# Side-chain replacements in a nanobody directed at CheD

The target is CheD from Oxalobacteraceae, a probable chemoreceptor glutamine deamidase. The site centres on a helical stretch from Arg147 to Glu159 and the loop after it, with Asp103 nearby. All structures and binding outcomes here are computed, and none is measured.

Target sequence: MSARCGNRPISDLPDAFEHLPESLPVALRVGARDDGRDDARRIFLEPGDYFVGGQDYVVRTMLGSCVSIVLWHPILRFGAMSHFLLASQPGQPCRRRSGMYADQVMDIMTGALEQAGIAVDQCIAKVFGGGNMFPDFCLPDSLHVGRRNGEAALALVGEHGLRLAAEDLFGVGYRDITFDVRTGDVWVRHSRETS

Starting nanobody: QVQLQESGGGLVQAGGSLRLSCAASGSTGGIFRMGWYRQAPGKLRELVAAIKYLGLARYADSVKGRFTISRDNAKNTVYLQMNSLKAEDTAVYYCNARKLTRGGVAEYWGQGTQVTVSS

Modelled complex:
Amino acid sequence: MSARCGNRPISDLPDAFEHLPESLPVALRVGARDDGRDDARRIFLEPGDYFVGGQDYVVRTMLGSCVSIVLWHPILRFGAMSHFLLASQPGQPCRRRSGMYADQVMDIMTGALEQAGIAVDQCIAKVFGGGNMFPDFCLPDSLHVGRRNGEAALALVGEHGLRLAAEDLFGVGYRDITFDVRTGDVWVRHSRETS
Amino acid sequence: QVQLQESGGGLVQAGGSLRLSCAASGSTGGIFRMGWYRQAPGKLRELVAAIKYLGLARYADSVKGRFTISRDNAKNTVYLQMNSLKAEDTAVYYCNARKLTRGGVAEYWGQGTQVTVSS
């Protein structure tokens, strides 16, 4: 289970990169800033937040039926992470893009990487979440939210031509995840189910 | 792994309509694109329409405004509504799906369904 081990998949590194940017933005993120007193900056993502930034950051979130897509450039050690709630916006789309929706946050993150001069296809992807929070209740919409979110994440990764390096999707309960941008590792802790 | 079953083909008069269906079965998780290709005798197989998991569609120029692709993700089924049919639309129509796997992108094809447009 590569997503839980913190191991970097050396076989996934590109053989060569051309036209790598010489400088990168420090961070583009939505959410509360951590205290920043250790060797790395710590960011916690609330639902709808996202992060784009460099190797000094450690990014954490808690996932129920929500999903995180992690994008990481193995040479530049620069990455992105989302915490989206729904696969797509219901009704007519708002003109402002939001981190609440999988399709929109993917556009935000890949757009930010491209603006920094990072070729998105040089990144790897990891996906987490999509849990069933109410396994004893069989309500059609609520039962399928985590599944729809996880399937949307996989589809978005495929549509962007990204290599899927790890996944930890579905099942019952919460996930506490931590993304270390310096290493590309994502640590997953499964929380105990309710009742 | 993934099996694709087309239905809805047949004979129709020019100006008429048909609706094709393609149901995906098996291990369908990770399918990110489904679509329709067609091949007339003596011609290369060409894209007709494709649709992404979240509904974004694209069309060949020759069918824009006449054909509509849609999908029902709960049923893993894609539909092609073909209106204002022309003799030039006569072909075997093939369903296609692309799936993300740990080894990369896997591609699947149906066996095809004949559409014949008579004048």
């Amino acid at each position: 289970m590569s997503a839980r081990c913190g191991n970097r998949p050396i076989s996934d590194l590109p053989d060569a990169f051309e036209h790598l940017p010489e400088s990168l933005p420090v961070a583009l993120r939505v959410g509360a800033r951590d205290d920043g007193r250790d060797d790395a900056r710590r960011i916690f993502l609330e639902p709808g937040d996202y992060f784009v930034g460099g190797q000094d950051y450690v990014v954490r979130t808690m996932l129920g039926s929500c999903v995180s897509i992690v994008l990481w450039h193995p040479i530049l050690r620069f990455g992105a992470m989302s915490h989206f709630l729904l696969a797509s916006q219901p009704g007519q789309p708002c003109r402002r893009r939001s981190g609440m929706y999988a399709d929109q946050v993917m556009d935000i993150m890949t757009g930010a990487l491209e603006q920094a001069g990072i070729a998105v296809d040089q990144c790897i992807a990891k996906v987490f979440g999509g849990g069933n929070m109410f396994p004893d209740f069989c309500l059609p919409d609520s039962l399928h939210v985590g599944r729809r979110n996880g399937e949307a994440a996989l589809a978005l990764v495929g549509e962007h031509g990204l290599r899927l390096a790890a996944e930890d999707l579905f099942g019952v309960g919460y996930r506490d995840i931590t993304f270390d941008v310096r290493t590309g590792d994502v640590w997953v802790r499964h929380s105990r189910e309710t009742s | 792994q993934v099996q694709l079953q087309e239905s809805g083909g047949g004979l129709v008069q020019a100006g008429g309509s048909l609706r094709l269906s393609c149901a995906a079965s098996g291990s369908t998780g990770g399918i990110f694109r489904m679509g329709w290709y067609r091949q007339a005798p003596g011609k290369l197989r060409e894209l007709v329409a494709a649709i992404k998991y979240l509904g974004l569609a694209r069309y060949a120029d020759s069918v824009k405004g006449r054909f509509t692709i849609s999908r029902d993700n709960a049923k893993n089924t894609v539909y092609l509504q073909m209106n204002s049919l022309k003799a030039e639309d006569t072909a075997v129509y093939y369903c296609n799906a692309r799936k993300l796997t740990r080894g990369g992108v896997a591609e699947y094809w149906g066996q095809g369904t004949q559409v014949t447009v008579s004048s």

Numbering runs sequentially along each chain and follows no antibody scheme. Each candidate is compared with the baseline, the best design so far. Replacements are always in the binder.

## Proline in place of Arg33

Arg33, in CDR1, has no steady contact with the target. Set against the starting baseline, the proline candidate is predicted to bind better and is carried forward. Proline makes no steady contact either, but binder Leu100 gains packing on target Leu154, and binder Arg102 on target Ala166. The effect is probably indirect, perhaps a stiffening of the backbone beside binder Phe32.

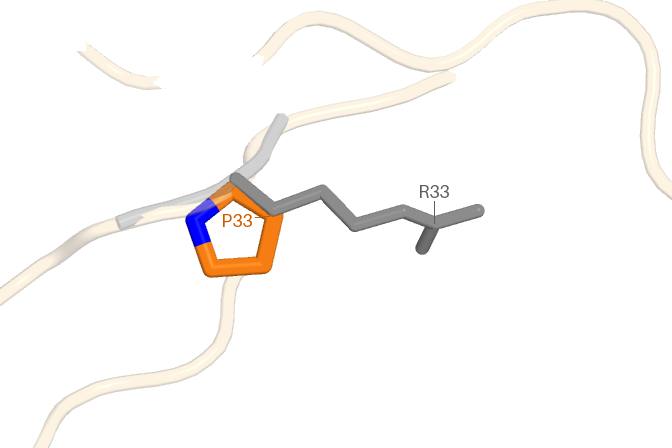
Proline in place of Arg33, with the old side chain gray and the new one orange; target residues, blue in these close-ups, are too distant to appear. Each close-up shows one of several predicted models, with close polar atoms joined by dashes; the text goes by what most predictions agree on, which may be fewer bonds.

## Valine in place of Leu100

Leu100, in CDR3, packs against target Leu154, Val157, Gly158 and Leu164. With valine, the modelled interface binds better, and this candidate becomes the baseline. Valine keeps only Leu154 and Gly158, and binder Arg102 leaves Ala166. The contacts do not explain the gain, though a compact, branched group may fit the helix more comfortably.

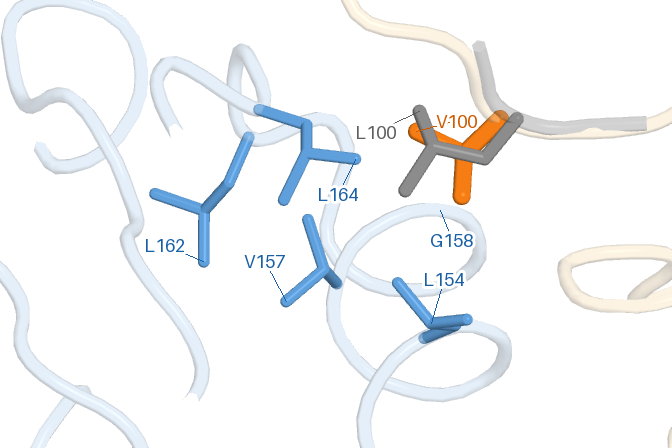
Valine in place of Leu100, near target Leu154, Val157, Gly158 and Leu164.

## Serine in place of Gly29

Gly29, in CDR1, only grazes target Leu154. The computed comparison is positive for binding, so serine joins Pro33 and Val100 in the baseline. Ser29 hydrogen-bonds to target Glu151, while binder Tyr53 gives up its own bond to that residue. A short hydroxyl side chain may be the better-placed partner for the carboxylate.

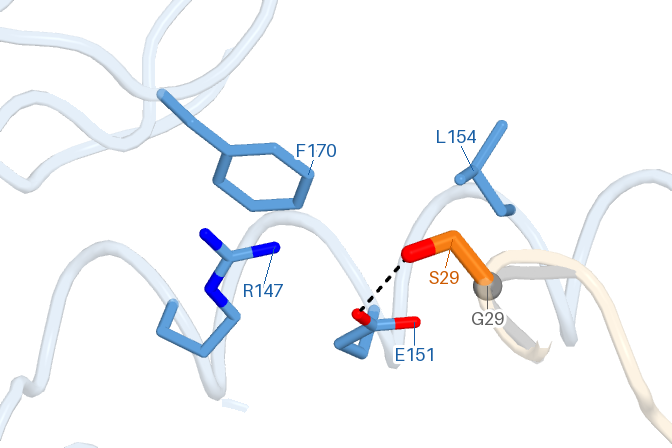
Serine in place of Gly29, with the old binder overlaid on the new pose near target Glu151 and Leu154.

## Alanine in place of Val100

Val100 rests on target Leu154 and Gly158. After this replacement, the binder is expected to show a large loss in affinity. Alanine scarcely reaches either residue, suggesting that a lone methyl group leaves this nonpolar patch underfilled.

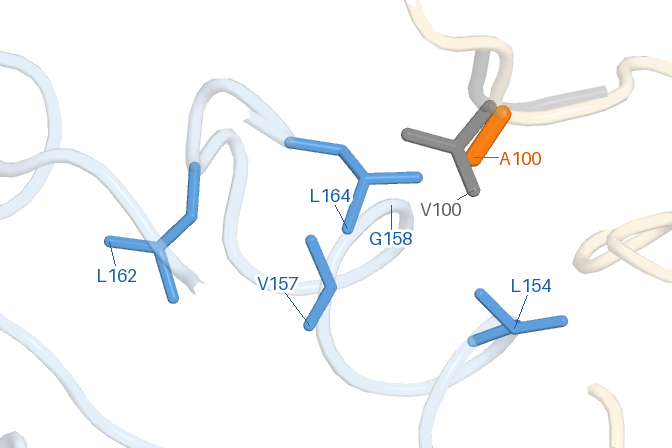
Alanine in place of Val100, near target Leu154 and Gly158.

## Glycine in place of Arg102

Arg102, in CDR3, lies against target Leu164 and hydrogen-bonds to the backbone of Ala165. Glycine is predicted to weaken binding. The bond disappears and Leu164 is only brushed, so the cost could lie in either contact or in a more flexible loop.

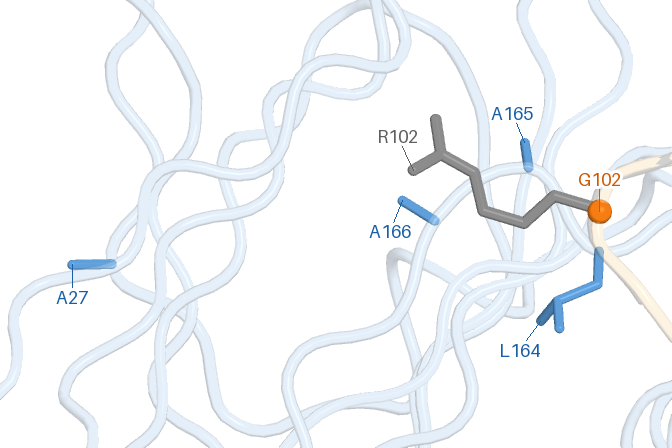
Glycine in place of Arg102, near target Leu164 and Ala165.

## Arginine in place of Tyr53

Tyr53, in CDR2, covers target Glu151, Ala152 and Ala155, and its backbone hydrogen-bonds to Glu159. Owing to arginine, the modelled complex weakens greatly. No reliable pose emerges. Despite the nearby glutamates, a flexible, charged side chain is probably a poor cover for two alanines.

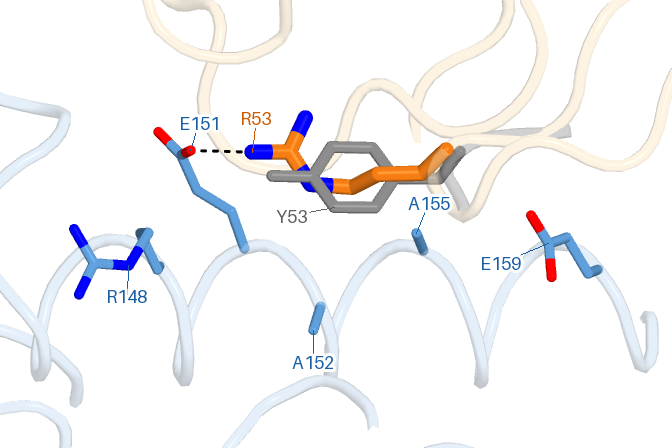
Arginine in place of Tyr53, near target Glu151, Ala152, Ala155 and Glu159.

## Aspartate in place of Leu54

Leu54, in CDR2, packs against target Asp103. Set against the baseline, the aspartate candidate is far inferior in predicted binding. It cannot be placed with confidence, plausibly because it brings one negative charge up to another.

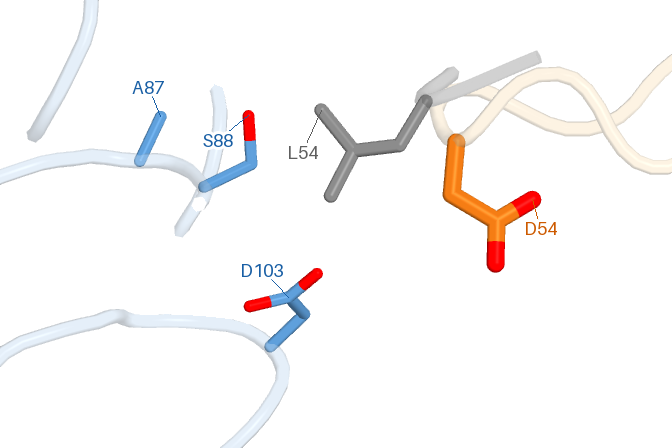
Aspartate in place of Leu54, near target Ala87, Ser88 and Asp103.

## Methionine in place of Tyr53

The baseline tyrosine spans target Glu151, Ala152 and Ala155, with a backbone bond to Glu159. With methionine, the modelled interface binds worse. The three packing partners remain, but the bond is lost. A flexible nonpolar chain seems to cover the surface without holding the loop as a rigid ring does.

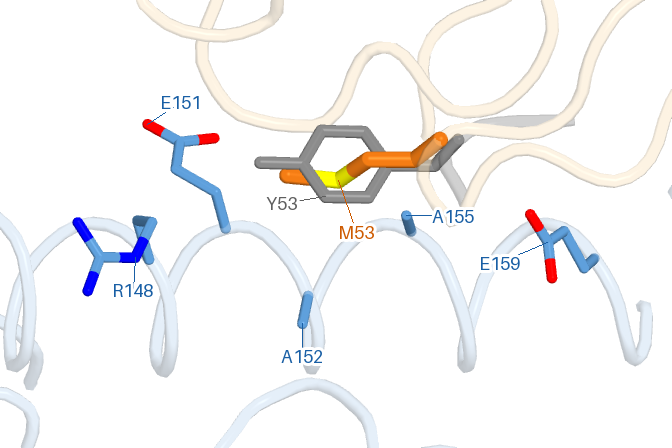
Methionine in place of Tyr53, near target Glu151, Ala152, Ala155 and Glu159.

## Tryptophan in place of Lys52

Lys52, in CDR2, lies against target Glu159. The computed outcome is strongly negative for binding. The candidate has no dependable pose; removing a positive charge beside the glutamate and adding a bulky ring may both contribute.

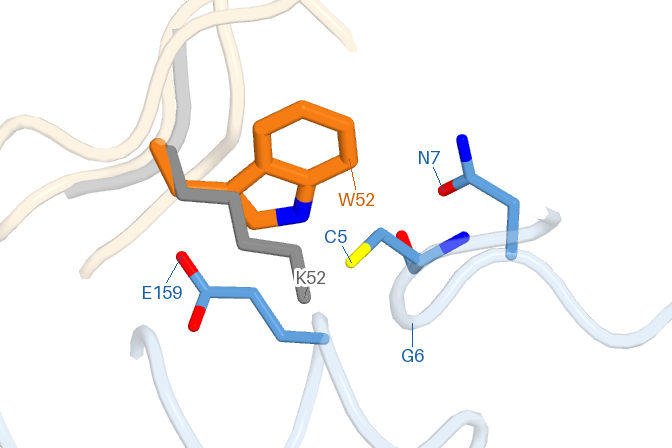
Tryptophan in place of Lys52, overlaid on the earlier pose near target Glu159.

## Leucine in place of Phe32

Phe32, in CDR1, sits on target Ala155, Gly158 and Glu159. After this replacement, predicted affinity falls far below the baseline. No convincing pose is found. Alanine and glycine leave a flat stretch of helix, which probably suits a phenyl ring better than a branched chain.

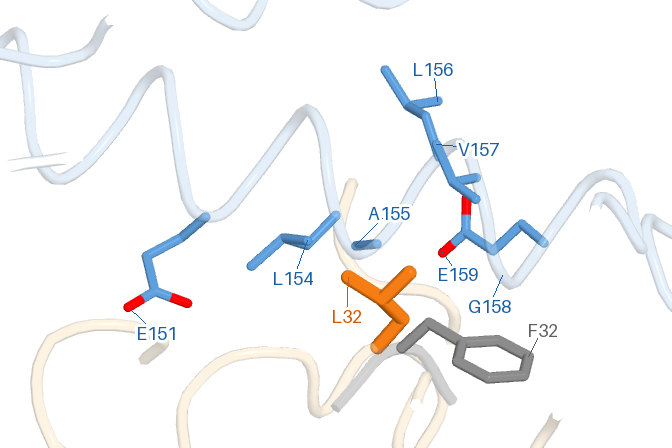
Leucine in place of Phe32, overlaid on the earlier pose near target Ala155, Gly158 and Glu159.

## Aspartate in place of Tyr53

Tyr53 packs on the target helix at Glu151, Ala152 and Ala155 and bonds to Glu159. Aspartate is predicted to weaken binding severely. The pose becomes uncertain, as might follow from putting a short acid near two glutamates while uncovering the alanines.

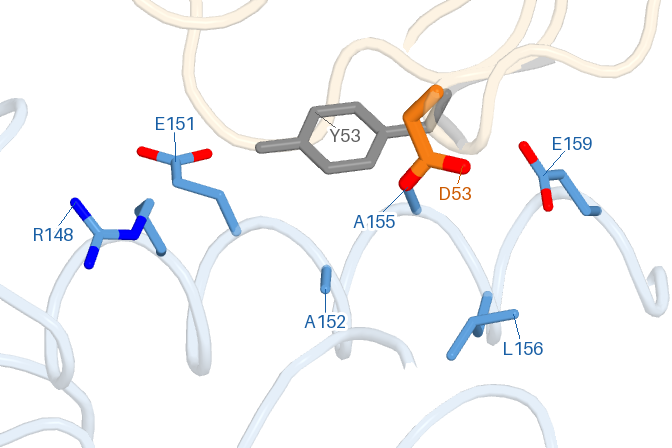
Aspartate in place of Tyr53, overlaid on the earlier pose near target Glu151, Ala155 and Glu159.

## Isoleucine in place of Tyr53

The ring of Tyr53 reaches target Glu151 and Ala152 as well as Ala155, while its backbone bonds to Glu159. With isoleucine, the computed complex weakens greatly. The bond survives, along with packing on Ala155 and Glu159, but Glu151 and Ala152 are out of reach. Since methionine reaches both and suffers less, coverage appears to matter more than the bond.

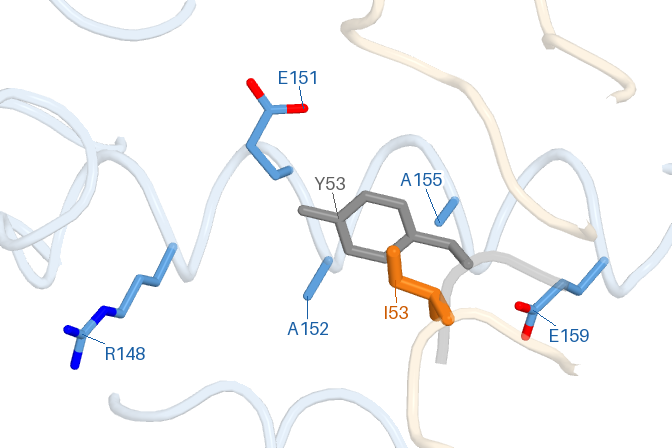
Isoleucine in place of Tyr53, near target Glu151, Ala152, Ala155 and Glu159.

## Leucine in place of Gly30

Gly30, in CDR1, lightly touches target Glu151 and Leu154. Compared with the baseline, the leucine candidate is predicted to bind far less well. It yields no trustworthy pose. There may be no room for the side chain, or the loop may need a backbone shape that glycine allows.

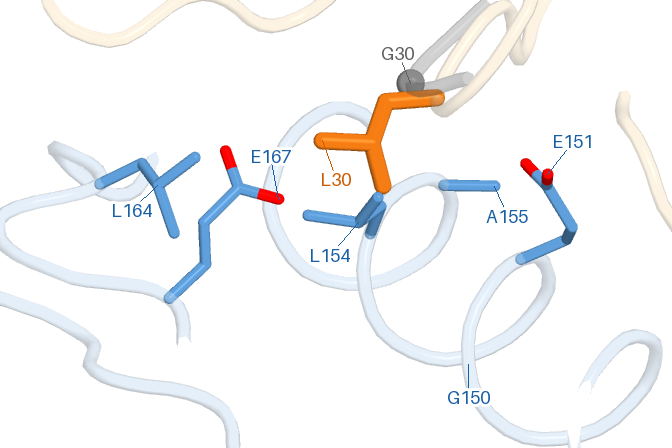
Leucine in place of Gly30, overlaid on the earlier pose near target Glu151 and Leu154.

## Serine in place of Val100

Val100 makes nonpolar contact with target Leu154 and Gly158. With serine, the modelled interface binds far worse. Serine hydrogen-bonds to the backbone of Gly158, but the pose shifts and binder Arg102 loses its packing on target Leu164. The new bond apparently cannot make up for the missing nonpolar bulk.

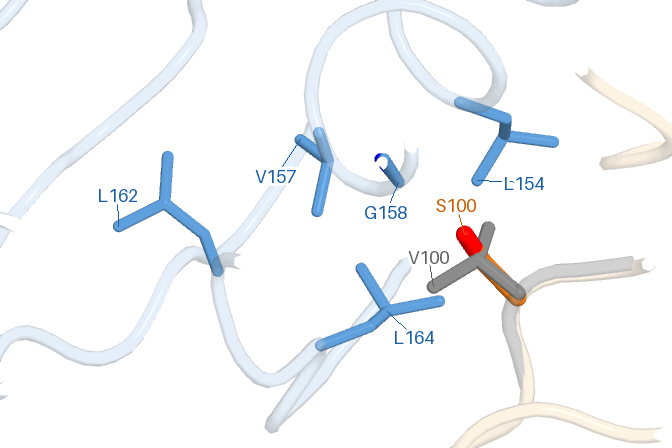
Serine in place of Val100, near target Leu154, Gly158 and Leu164.

## Tryptophan in place of Phe32

The phenyl ring of Phe32 lies over target Ala155, Gly158 and Glu159. The computed result is sharply negative for binding. Tryptophan touches the same residues, so the contacts alone offer no explanation. Taken with leucine, it suggests that both ring size and flatness matter.

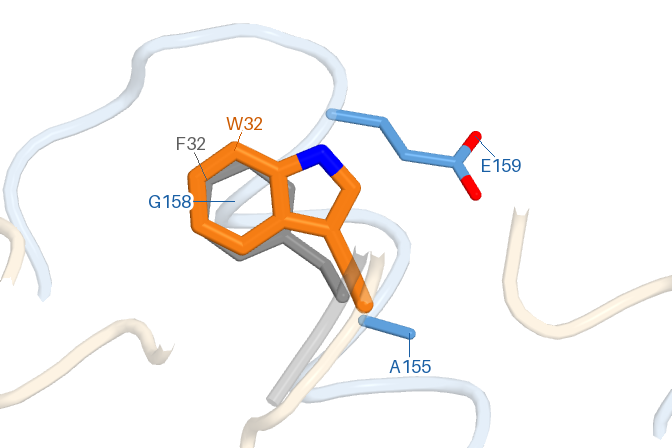
Tryptophan in place of Phe32, near target Ala155, Gly158 and Glu159.

## Glycine in place of Tyr53

Tyr53 meets target Glu151, Ala152 and Ala155 through packing, and Glu159 through its backbone. After this replacement, a large loss in affinity is expected. No pose is well supported. Glycine could in principle still form the backbone bond, which again points to the side chain as the anchor.

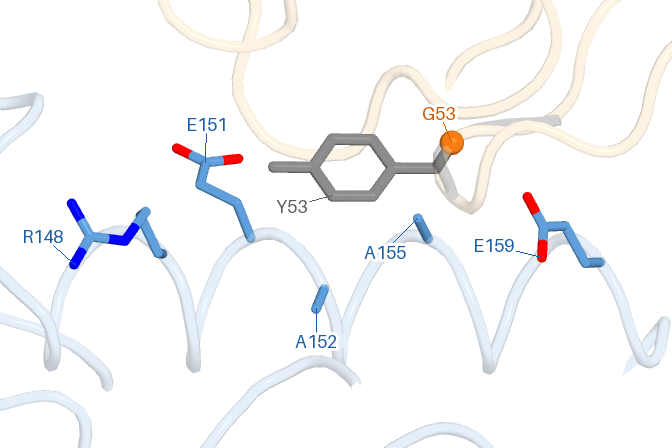
Glycine in place of Tyr53, overlaid on the earlier pose near target Glu151, Ala152 and Ala155.

## Lysine in place of Arg102

Arg102 packs on target Leu164 and bonds to the Ala165 backbone. Lysine is predicted to leave binding about the same, and the baseline keeps arginine. Lysine retains the packing without the bond. Given the loss with glycine, a long side chain against Leu164 seems to be the more important feature.

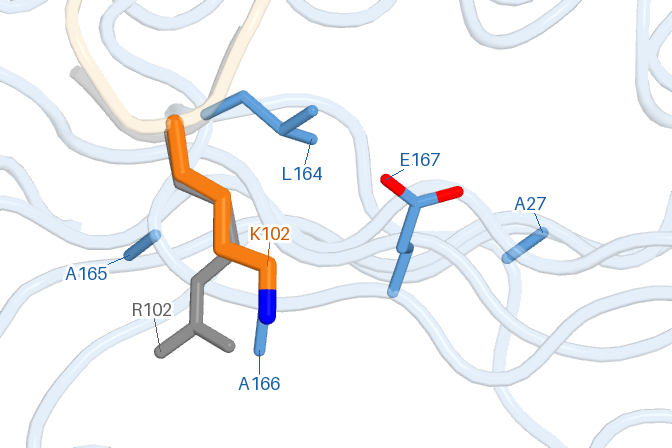
Lysine in place of Arg102, near target Leu164 and Ala165.

## The resulting design and the needs of the site

The best design carries serine in place of Gly29, proline in place of Arg33 and valine in place of Leu100. It is predicted to bind far better than the starting nanobody, with a confidently modelled interface.

Final nanobody: QVQLQESGGGLVQAGGSLRLSCAASGSTSGIFPMGWYRQAPGKLRELVAAIKYLGLARYADSVKGRFTISRDNAKNTVYLQMNSLKAEDTAVYYCNARKVTRGGVAEYWGQGTQVTVSS

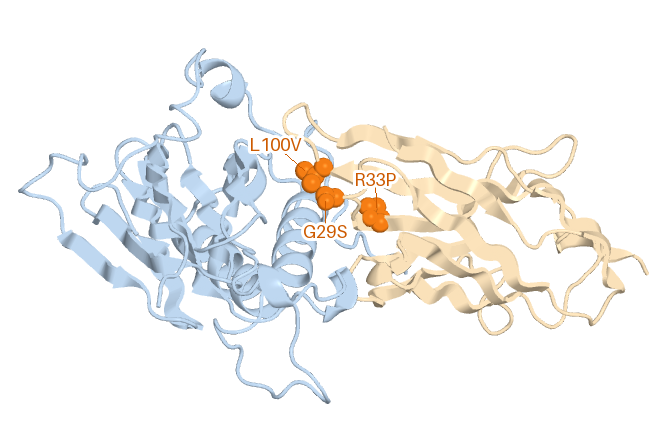
The final complex, with the target pale blue, the binder pale orange and the side chains that differ from the start as orange spheres.

The predictions favor closely fitted side chains along the target helix: phenylalanine at binder position 32 over Ala155 and Gly158, tyrosine at 53 across Glu151, Ala152 and Ala155, and valine at 100 against Leu154 and Gly158. Around this core they favor serine at 29 for target Glu151, proline at 33, lysine at 52 beside target Glu159, leucine at 54 against target Asp103, and arginine or lysine at 102 along target Leu164.

They disfavor added bulk at binder positions 30 and 52, leucine or tryptophan at 32, charged or non-aromatic residues at 53, an acid at 54, alanine or serine at 100, and glycine at 102. On this surface, well-fitted packing appears to count for more than keeping or adding a hydrogen bond at its expense.